# Nanobody variants against a Pseudomonas CdiI immunity protein

The target is a CdiI immunity protein domain-containing protein from Pseudomonas.

Target sequence: MLPTPADIDALIGFLPQLYPNGVPIEAYTFKEPHPWPIYAKVVDDFYEQARKDCWLDIDYRPTADRLVSEPGAIEQASLAQLQSLVTYYVRGERFCDGHWGTMIAKGYVQRLLTRLAQLREAM

Starting nanobody (the binder), numbered sequentially along the chain: EVQLVESGGGLVQPGGSLTLSCAASGFSISIFLMAWYRQAPGKKRELVAFIFASGIKHYMDSVKGRFTISRDNAKNSVYLQMNSLRAEDTAVYYCAARRPSPKDLSWGQGTLVTVSS

The two are predicted to dock like this:
């Protein structure tokens, strides 16, 4: 079940908010004595959009693992493959503290949203 | 059983260096946030540094530039390299691992670092 153009528009709208002038935001802080991240509001809002059922791929791991490891793979991804990467982003935080922040800082979210915008333009 | 065992503490002169080690057993550290805390006599236990599973490192201001946290997932171990040690670094140092449920920390027994001339 693939996301609609409206679903895509809602997600790609976060690209300039997460990457003002192409530079990733400071996605989180922390509060002593706890070492786990407290995410910026925009990161929480992105999560709420990204976790909607239209972005869910329960079999996401093989595709998402390839997309994050293989150079250039995200830039050639289909909509269904990007769905896997969105699920990878959404689910990773409950297993790995800082996952959202890492993916934002390393540019994986930028590449994901940029590719998604390219696909949207061709619709 | 989850266990964290610190080692490498000792007596060192100001300006000296020490490397603390934390060996984990009963779980793999590969997906967990790992942290170092310290507790000086008469003070509350305080956060020193932590490292995400991704390898991203964070330091409290009091140790930034002097301490380096690292992890070696193959050895199931975390390290704290302490350089330019000061008397105020004297404390028992604790390794901690972030638990997903409940959201909390598992602790080692600690290793004593004494910085004294």
């Amino acid at each position: 079940m693939l996301p609609t153009p409206a679903d895509i528009d809602a997600l790609i709208g976060f690209l300039p908010q997460l990457y003002p002038n192409g530079v990733p935001i400071e996605a989180y802080t922390f509060k002593e004595p706890h070492p786990w991240p407290i995410y910026a509001k925009v990161v929480d809002d992105f999560y709420e959009q990204a976790r909607k059922d239209c972005w869910l791929d329960i079999d996401y791991r093989p595709t998402a693992d390839r997309l994050v490891s293989e150079p250039g793979a995200i830039e050639q991804a289909s909509l269904a493959q990007l769905q896997s990467l969105v699920t990878y982003y959404v689910r990773g935080e409950r297993f790995c503290d800082g996952h959202w922040g890492t993916m934002i800082a390393k540019g994986y979210v930028q590449r994901l949203l940029t590719r998604l915008a390219q696909l949207r333009e061709a619709m | 059983e989850v266990q964290l065992v610190e080692s490498g503490g000792g007596l060192v002169q100001p300006g000296g260096s020490l490397t603390l080690s934390c060996a984990a057993s009963g779980f793999s550290i590969s997906i967990f946030l790992m942290a170092w805390y310290r507790q000086a006599p008469g003070k509350k236990r305080e956060l020193v540094a932590f490292i995400f599973a991704s390898g991203i490192k964070h330091y409290m201001d009091s140790v930034k530039g002097r301490f380096t946290i690292s992890r070696d997932n193959a050895k199931n171990s975390v390290y704290l390299q302490m350089n330019s040690l000061r008397a105020e670094d004297t404390a028992v140092y604790y390794c901690a691992a972030r638990r997903p449920s409940p959201k909390d920390l598992s602790w080692g027994q600690g290793t004593l670092v004494t910085v004294s001339s």

All structures and outcomes described here are computed predictions, and none has been measured.

(1) Binder Phe52, which lies in CDR2 against target Tyr28, Pro37, Asp97 and Gly98, is changed to Leu. When this edit is introduced into the starting design, the initial template, predicted binding is greatly weakened. The mutant has no reliable placement on the target, possibly because Leu cannot cover the surface that the flat ring spans. The template keeps Phe52.

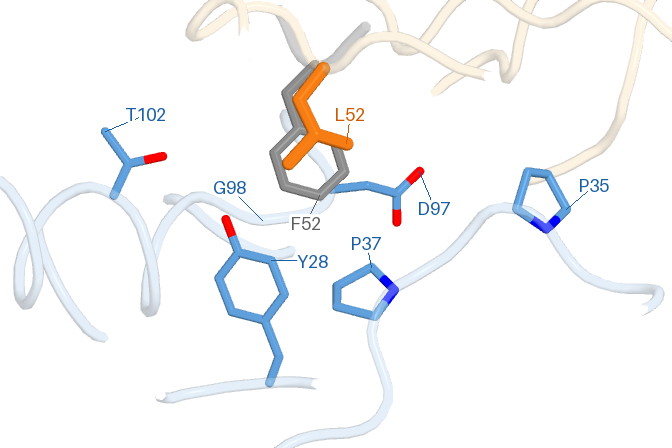
Phe52 to Leu, with the old side chain gray, the new one orange and target residues, including Tyr28, Pro37, Asp97 and Gly98, blue. Here and below, any dashes link polar atoms that lie close in one sampled model; the text counts only contacts that most of the models share.

(2) Leu33 to Ile alters a CDR1 residue that rests on target Pro35 and Asp97. The predicted effect on binding is strongly unfavorable, and the edit is dropped. No dependable complex emerges. Since both side chains are hydrophobic and equal in size, the cause may be a difference in shape.

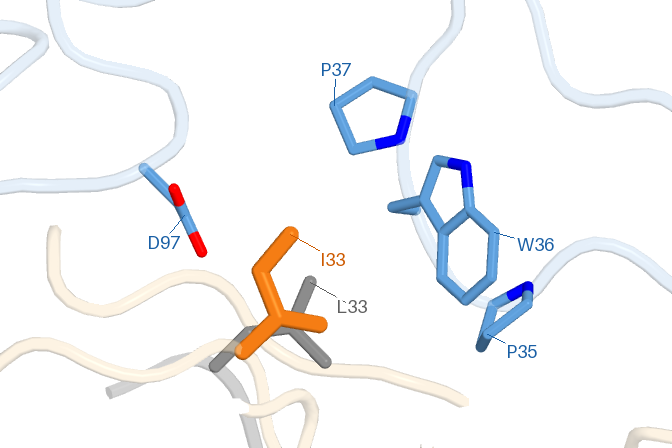
Leu33 to Ile, with target Pro35, Trp36, Pro37 and Asp97.

(3) Phe50 to Asp replaces a CDR2 ring in contact with target Phe30 and Pro35. Under this edit, predicted affinity falls sharply, and Phe50 stays. The binder's position becomes uncertain. A short, charged side chain is costly to remove from water and probably makes a poor partner for these nonpolar rings.

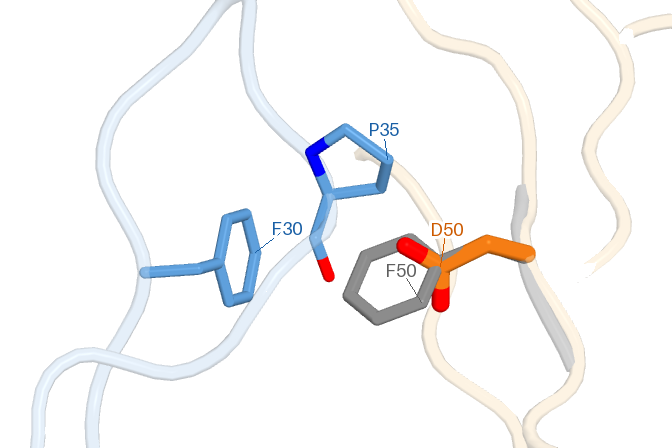
Phe50 to Asp, overlaid on the template's pose, with target Phe30 and Pro35.

(4) Ala53 to Leu in CDR2 is paired with Asp104 to Ser in CDR3. Ala53 sits against target Cys96, while Asp104 only grazes target Trp36. The interface is expected to become much weaker, and neither edit is kept. The mutant cannot be placed with confidence. Crowding at Cys96 is plausible, but this mutant does not separate the two edits.

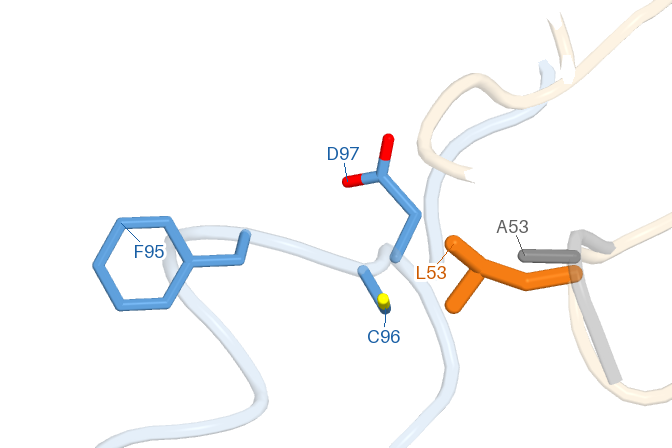
Ala53 to Leu, overlaid on the template's pose, with target Phe95, Cys96 and Asp97.

(5) Leu33 to Thr is combined with Ile56 to Val in CDR2. Leu33 contacts target Pro35 and Asp97, and Ile56 contacts target Thr102. When both edits are introduced, predicted binding improves, and this mutant becomes the template. Thr33 still meets Pro35 and adds a hydrogen bond to Asp97. Val56 only brushes target Tyr28 and Thr102, and binder Leu47 loses its packing against Pro35. A small hydroxyl partner for the Asp97 carboxylate may explain the gain, although neither edit is tested alone.

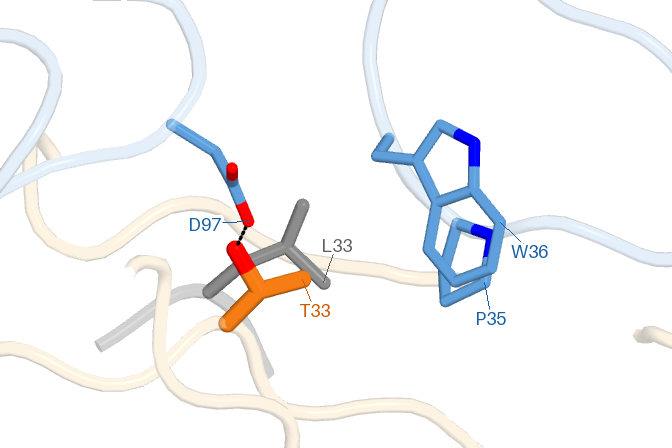
Leu33 to Thr, with target Pro35, Trp36 and Asp97.

(6) Thr33 to Arg replaces the binder residue that touches target Pro35 and hydrogen-bonds to Asp97. The computed effect on binding is strongly unfavorable, so Thr33 stays. No well-defined complex results. Although Arg could in principle pair with Asp97, it is probably too long for this space, and binder Arg98 already supplies a positive charge there.

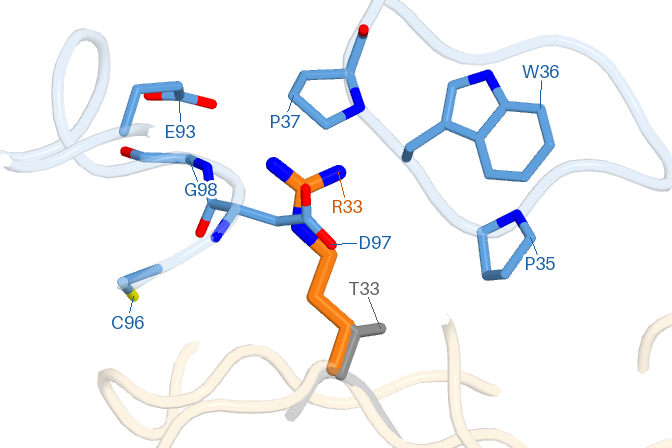
Thr33 to Arg, overlaid on the template's pose, with target residues including Pro35, Trp36 and Asp97.

(7) Ser54 to Asn alters a CDR2 residue that, in the current template, lightly touches target Cys96 and Thr102. Under this edit, predicted affinity goes up, and Asn54 is carried forward. It packs against Cys96 and hydrogen-bonds to Thr102. The somewhat longer amide side chain appears to close a gap that Ser spans only marginally.

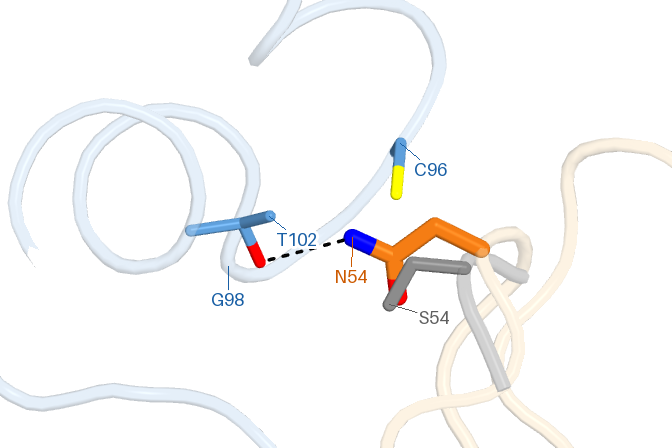
Ser54 to Asn, with target Cys96, Gly98 and Thr102.

(8) Asn54 to Tyr puts an aromatic ring in place of the binder amide that meets target Cys96 and Thr102. The modelled interface becomes much weaker, and Asn54 is retained. Tyr54 lies against target Cys96, His99 and Thr102, with a hydrogen bond to His99 instead of Thr102, and binder Ile31 gains contact with Cys96. These contacts do not readily explain the loss, though the bond to Thr102 or a compact side chain may matter more than added packing.

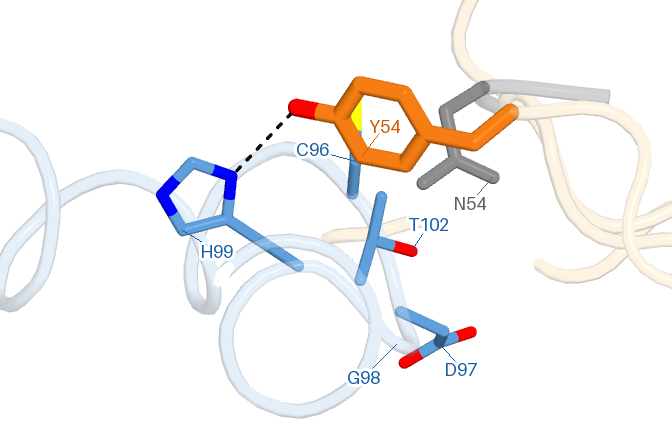
Asn54 to Tyr, with target residues including Cys96, His99 and Thr102.

(9) Thr33 to Arg is combined with Val56 to Met. Thr33 engages target Pro35 and Asp97, whereas Val56 skims target Tyr28 and Thr102. When the pair is introduced, predicted binding is greatly weakened, and the template is unchanged. The bound arrangement is unresolved. Arg33 alone has a similar effect in mutant 6, so little can be inferred about Met56.

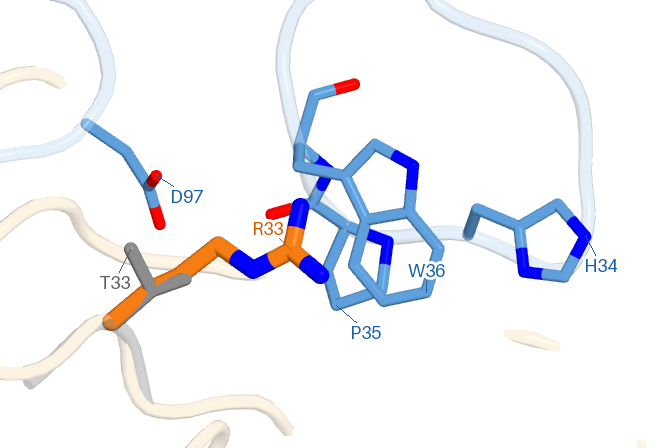
Thr33 to Arg, overlaid on the template's pose, with target His34, Pro35, Trp36 and Asp97.

(10) Phe52 to Tyr adds a hydroxyl to the binder ring set among target Tyr28, Pro37, Asp97 and Gly98. The prediction for binding is strongly unfavorable, and Phe52 remains. The mutant lacks a trustworthy pose. The hydroxyl may find neither room nor a hydrogen-bond partner, which together with the Leu result suggests a site closely fitted to Phe.

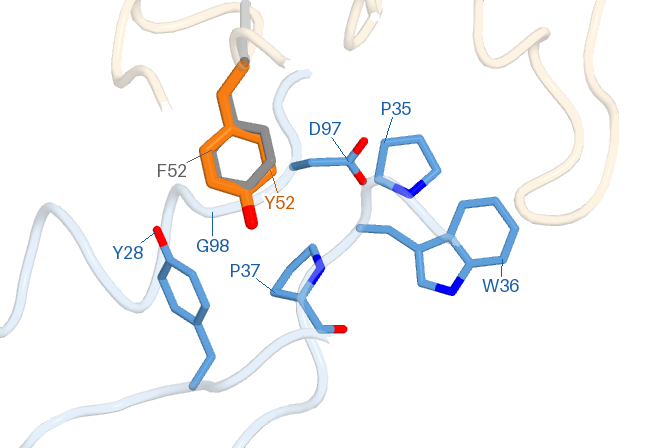
Phe52 to Tyr, overlaid on the template's pose, with target residues including Tyr28, Pro37, Asp97 and Gly98.

(11) Ala53 to Leu, now made alone, enlarges the binder side chain facing target Cys96. Under this edit, computed affinity drops steeply, and Ala53 is kept. No reliable placement is found. Leu probably crowds the target loop, which could also account for mutant 4 without any contribution from Ser104.

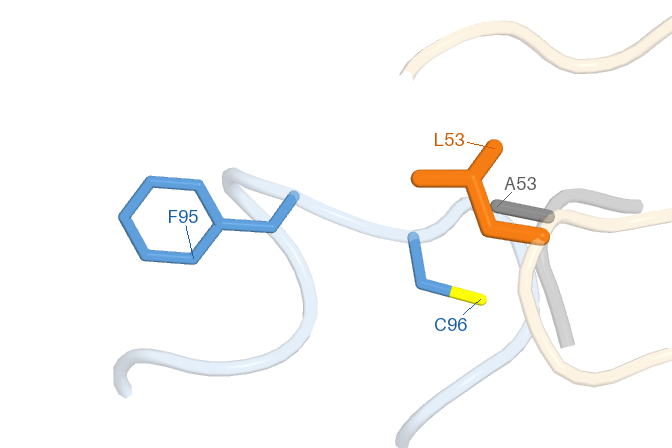
Ala53 to Leu, with target Phe95 and Cys96.

(12) Ala53 to Val makes a smaller addition at the same contact with target Cys96. The interface is predicted to become much weaker, and the edit is discarded. Val53 still rests on Cys96, so the contacts alone do not explain the result. Taken with Leu53, it suggests that there is room for little more than a methyl group.

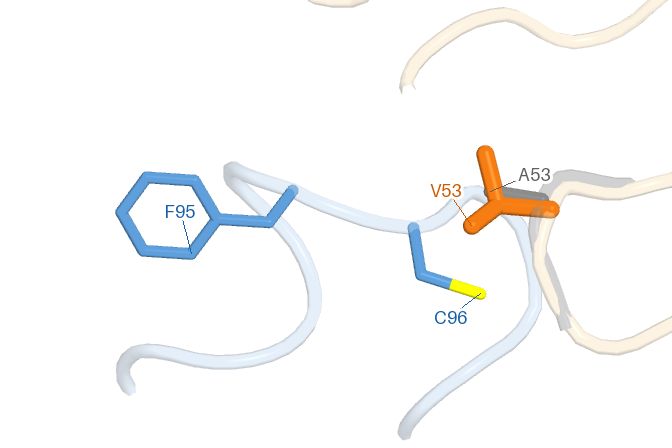
Ala53 to Val, with target Phe95 and Cys96.

(13) Phe52 to Val is paired with Val56 to Ile. Phe52 contacts target Tyr28, Pro37, Asp97 and Gly98, and Val56 just reaches target Tyr28 and Thr102. When both edits enter the template, modelled binding is greatly weakened, and neither is carried forward. The complex is poorly defined. Loss of the ring is the likelier cause, since Ile56 is accommodated in the starting design and the other Phe52 replacements also fare badly.

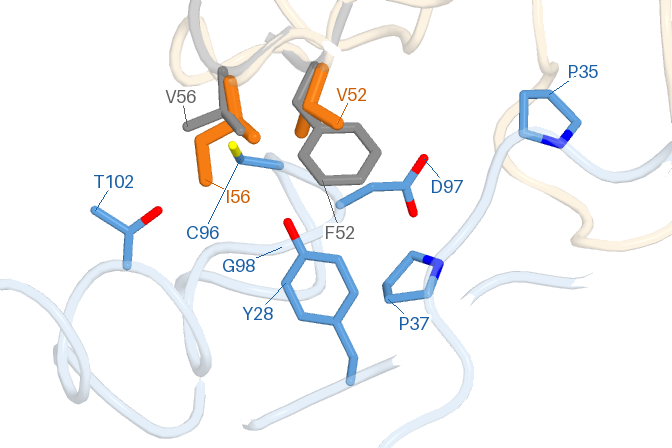
Phe52 to Val and Val56 to Ile, overlaid on the template's pose, with target residues including Tyr28, Pro37, Asp97 and Thr102.

(14) Pro102 to Ala changes a binder CDR3 residue that has no consistent contact with the target. The predicted effect on binding is favorable, and this mutant becomes the template. Ala102 only grazes target Trp36, while binder Pro100 gains packing against target Cys96 and binder Lys103 loses its packing against Trp36. The benefit is probably indirect, as removing the backbone constraint of proline may let CDR3 settle differently.

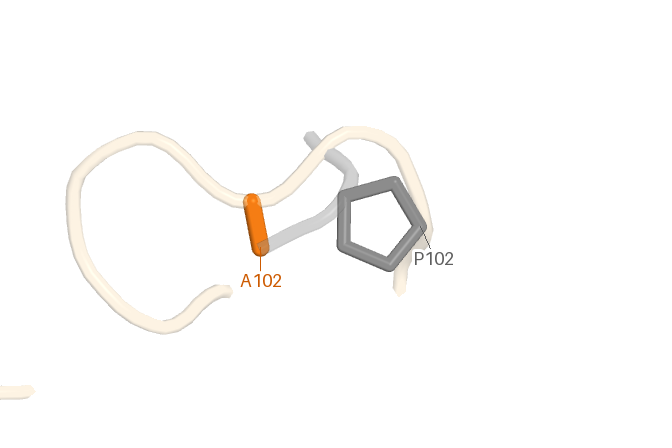
Pro102 to Ala in the binder, with no target residue near enough to be drawn.

(15) Ala35 to Trp enlarges a binder CDR1 residue in marginal contact with target Pro35. Under this edit, expected affinity falls sharply, and Ala35 stays. Trp35 does pack against the proline, but binder Leu47 and Met60 lose their contacts with target Pro33 and Glu32, respectively. The bulky indole may hold this target loop away from the nanobody framework.

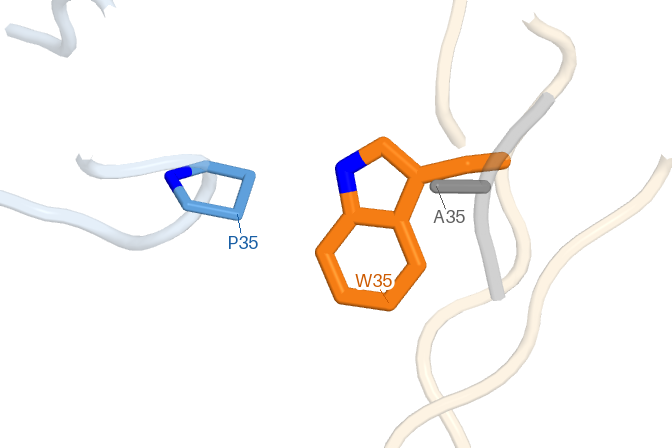
Ala35 to Trp in the binder, with target Pro35.

(16) Ser101 to His alters a CDR3 residue that brushes target Asp97. The interface is predicted to become neither appreciably stronger nor weaker, and the template keeps Ser101. His101 makes only glancing contact with target Glu93, Arg94 and Asp97. The position seems peripheral enough to accept a ring without gaining from it.

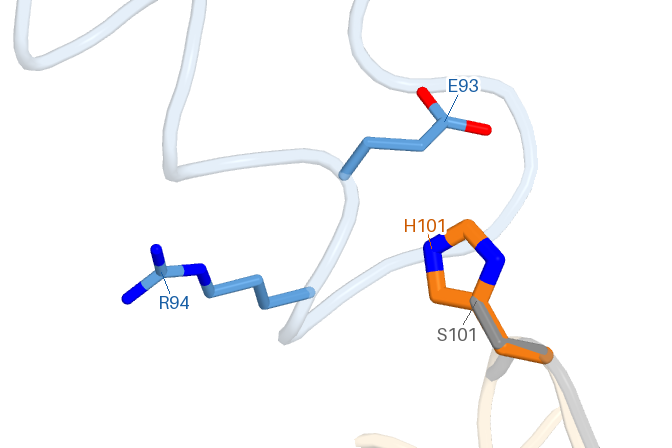
Ser101 to His, with target Glu93 and Arg94.

(17) Arg98 to Pro replaces a CDR3 residue that lies against target Trp36 and forms a salt bridge with target Asp97. When this edit is introduced, predicted binding is greatly weakened, and Arg98 is retained. The mutant has no clear binding mode. Pro cannot make the salt bridge, offers much less reach toward Trp36 and restricts the backbone, any of which may contribute.

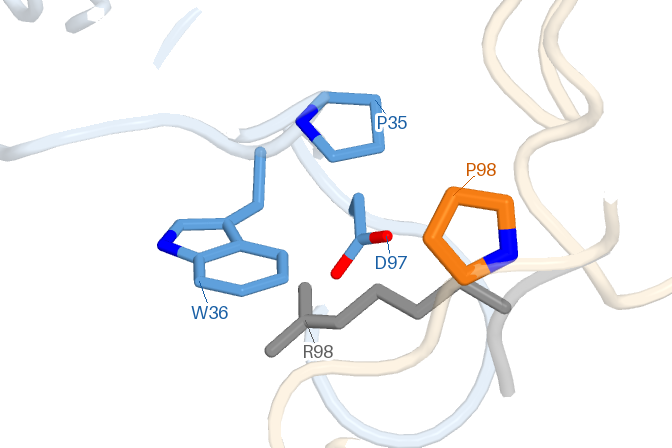
Arg98 to Pro, overlaid on the template's pose, with target Pro35, Trp36 and Asp97.

(18) Tyr59 to Met changes a CDR2 residue in slight contact with target Phe30. The computed effect on binding is essentially neutral, and the edit is not kept. Met59 makes no persistent contact with the target, which suggests that the original contact contributes little.

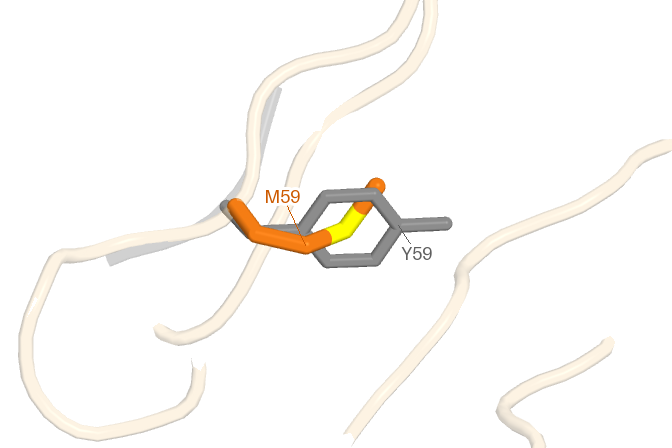
Tyr59 to Met, with no target residue near enough to be drawn.

(19) Phe50 to Glu is combined with Ser101 to Tyr. Phe50 rests on target Phe30 and Pro35, and Ser101 just reaches target Asp97. Under these edits, predicted affinity drops steeply, and the template stands. No dependable complex is obtained. The edits are not separated, but the results for Asp50 and His101 point to the replacement of Phe50 by an acid as the likelier cause.

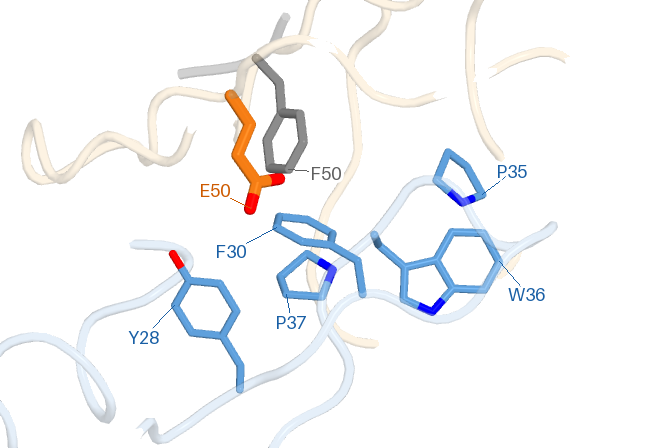
Phe50 to Glu, with target residues including Phe30 and Pro35.

The best design overall is mutant 14, which carries Leu33 to Thr, Ser54 to Asn, Ile56 to Val and Pro102 to Ala. Its interface is modelled with confidence, and it is predicted to bind far better than the starting design.

Final sequence: EVQLVESGGGLVQPGGSLTLSCAASGFSISIFTMAWYRQAPGKKRELVAFIFANGVKHYMDSVKGRFTISRDNAKNSVYLQMNSLRAEDTAVYYCAARRPSAKDLSWGQGTLVTVSS

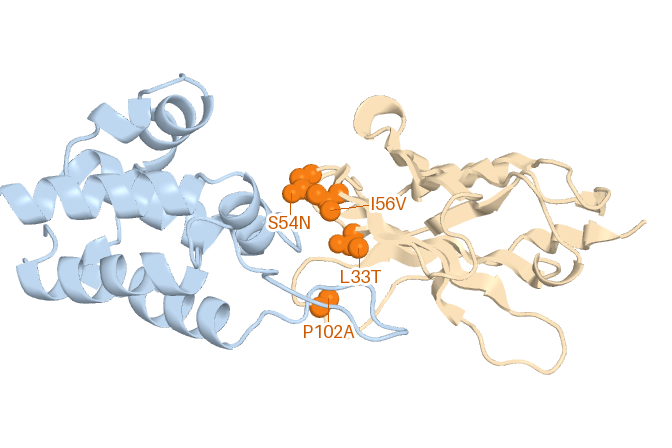
The whole final complex, with the target pale blue, the binder pale orange and the side chains that differ from the start as orange spheres.

The predictions favor a binder that engages both the target loop from Tyr28 to Pro37, rich in aromatic residues and prolines, and the stretch from Arg94 to Thr102. The loop calls mainly for nonpolar packing. Binder Phe50 covers target Phe30 and Pro35, and binder Phe52 bridges the two regions, where neither Leu nor Tyr can stand in for it. Binder Leu47, Met60 and Leu105 add packing, while binder Tyr37 and His58 hydrogen-bond to the target's Pro33 backbone and Tyr28, respectively, although these supporting positions are not varied.

The second region favors polar partners of suitable length. Target Asp97 takes a salt bridge from binder Arg98 and a hydrogen bond from binder Thr33, whose benefit is seen only together with Val56. Target Thr102 takes a hydrogen bond from binder Asn54. In CDR3, Ala is preferred to Pro at position 102, with Pro100 lying along target Arg94 to Asp97.

The predictions disfavor acids at binder position 50, Ile or Arg at 33, Pro at 98, and added bulk at Ala35, Ala53 or Asn54, even where the larger residue makes new contacts. At the margins of the interface, Met59 and His101 are tolerated in the binder but bring no predicted gain.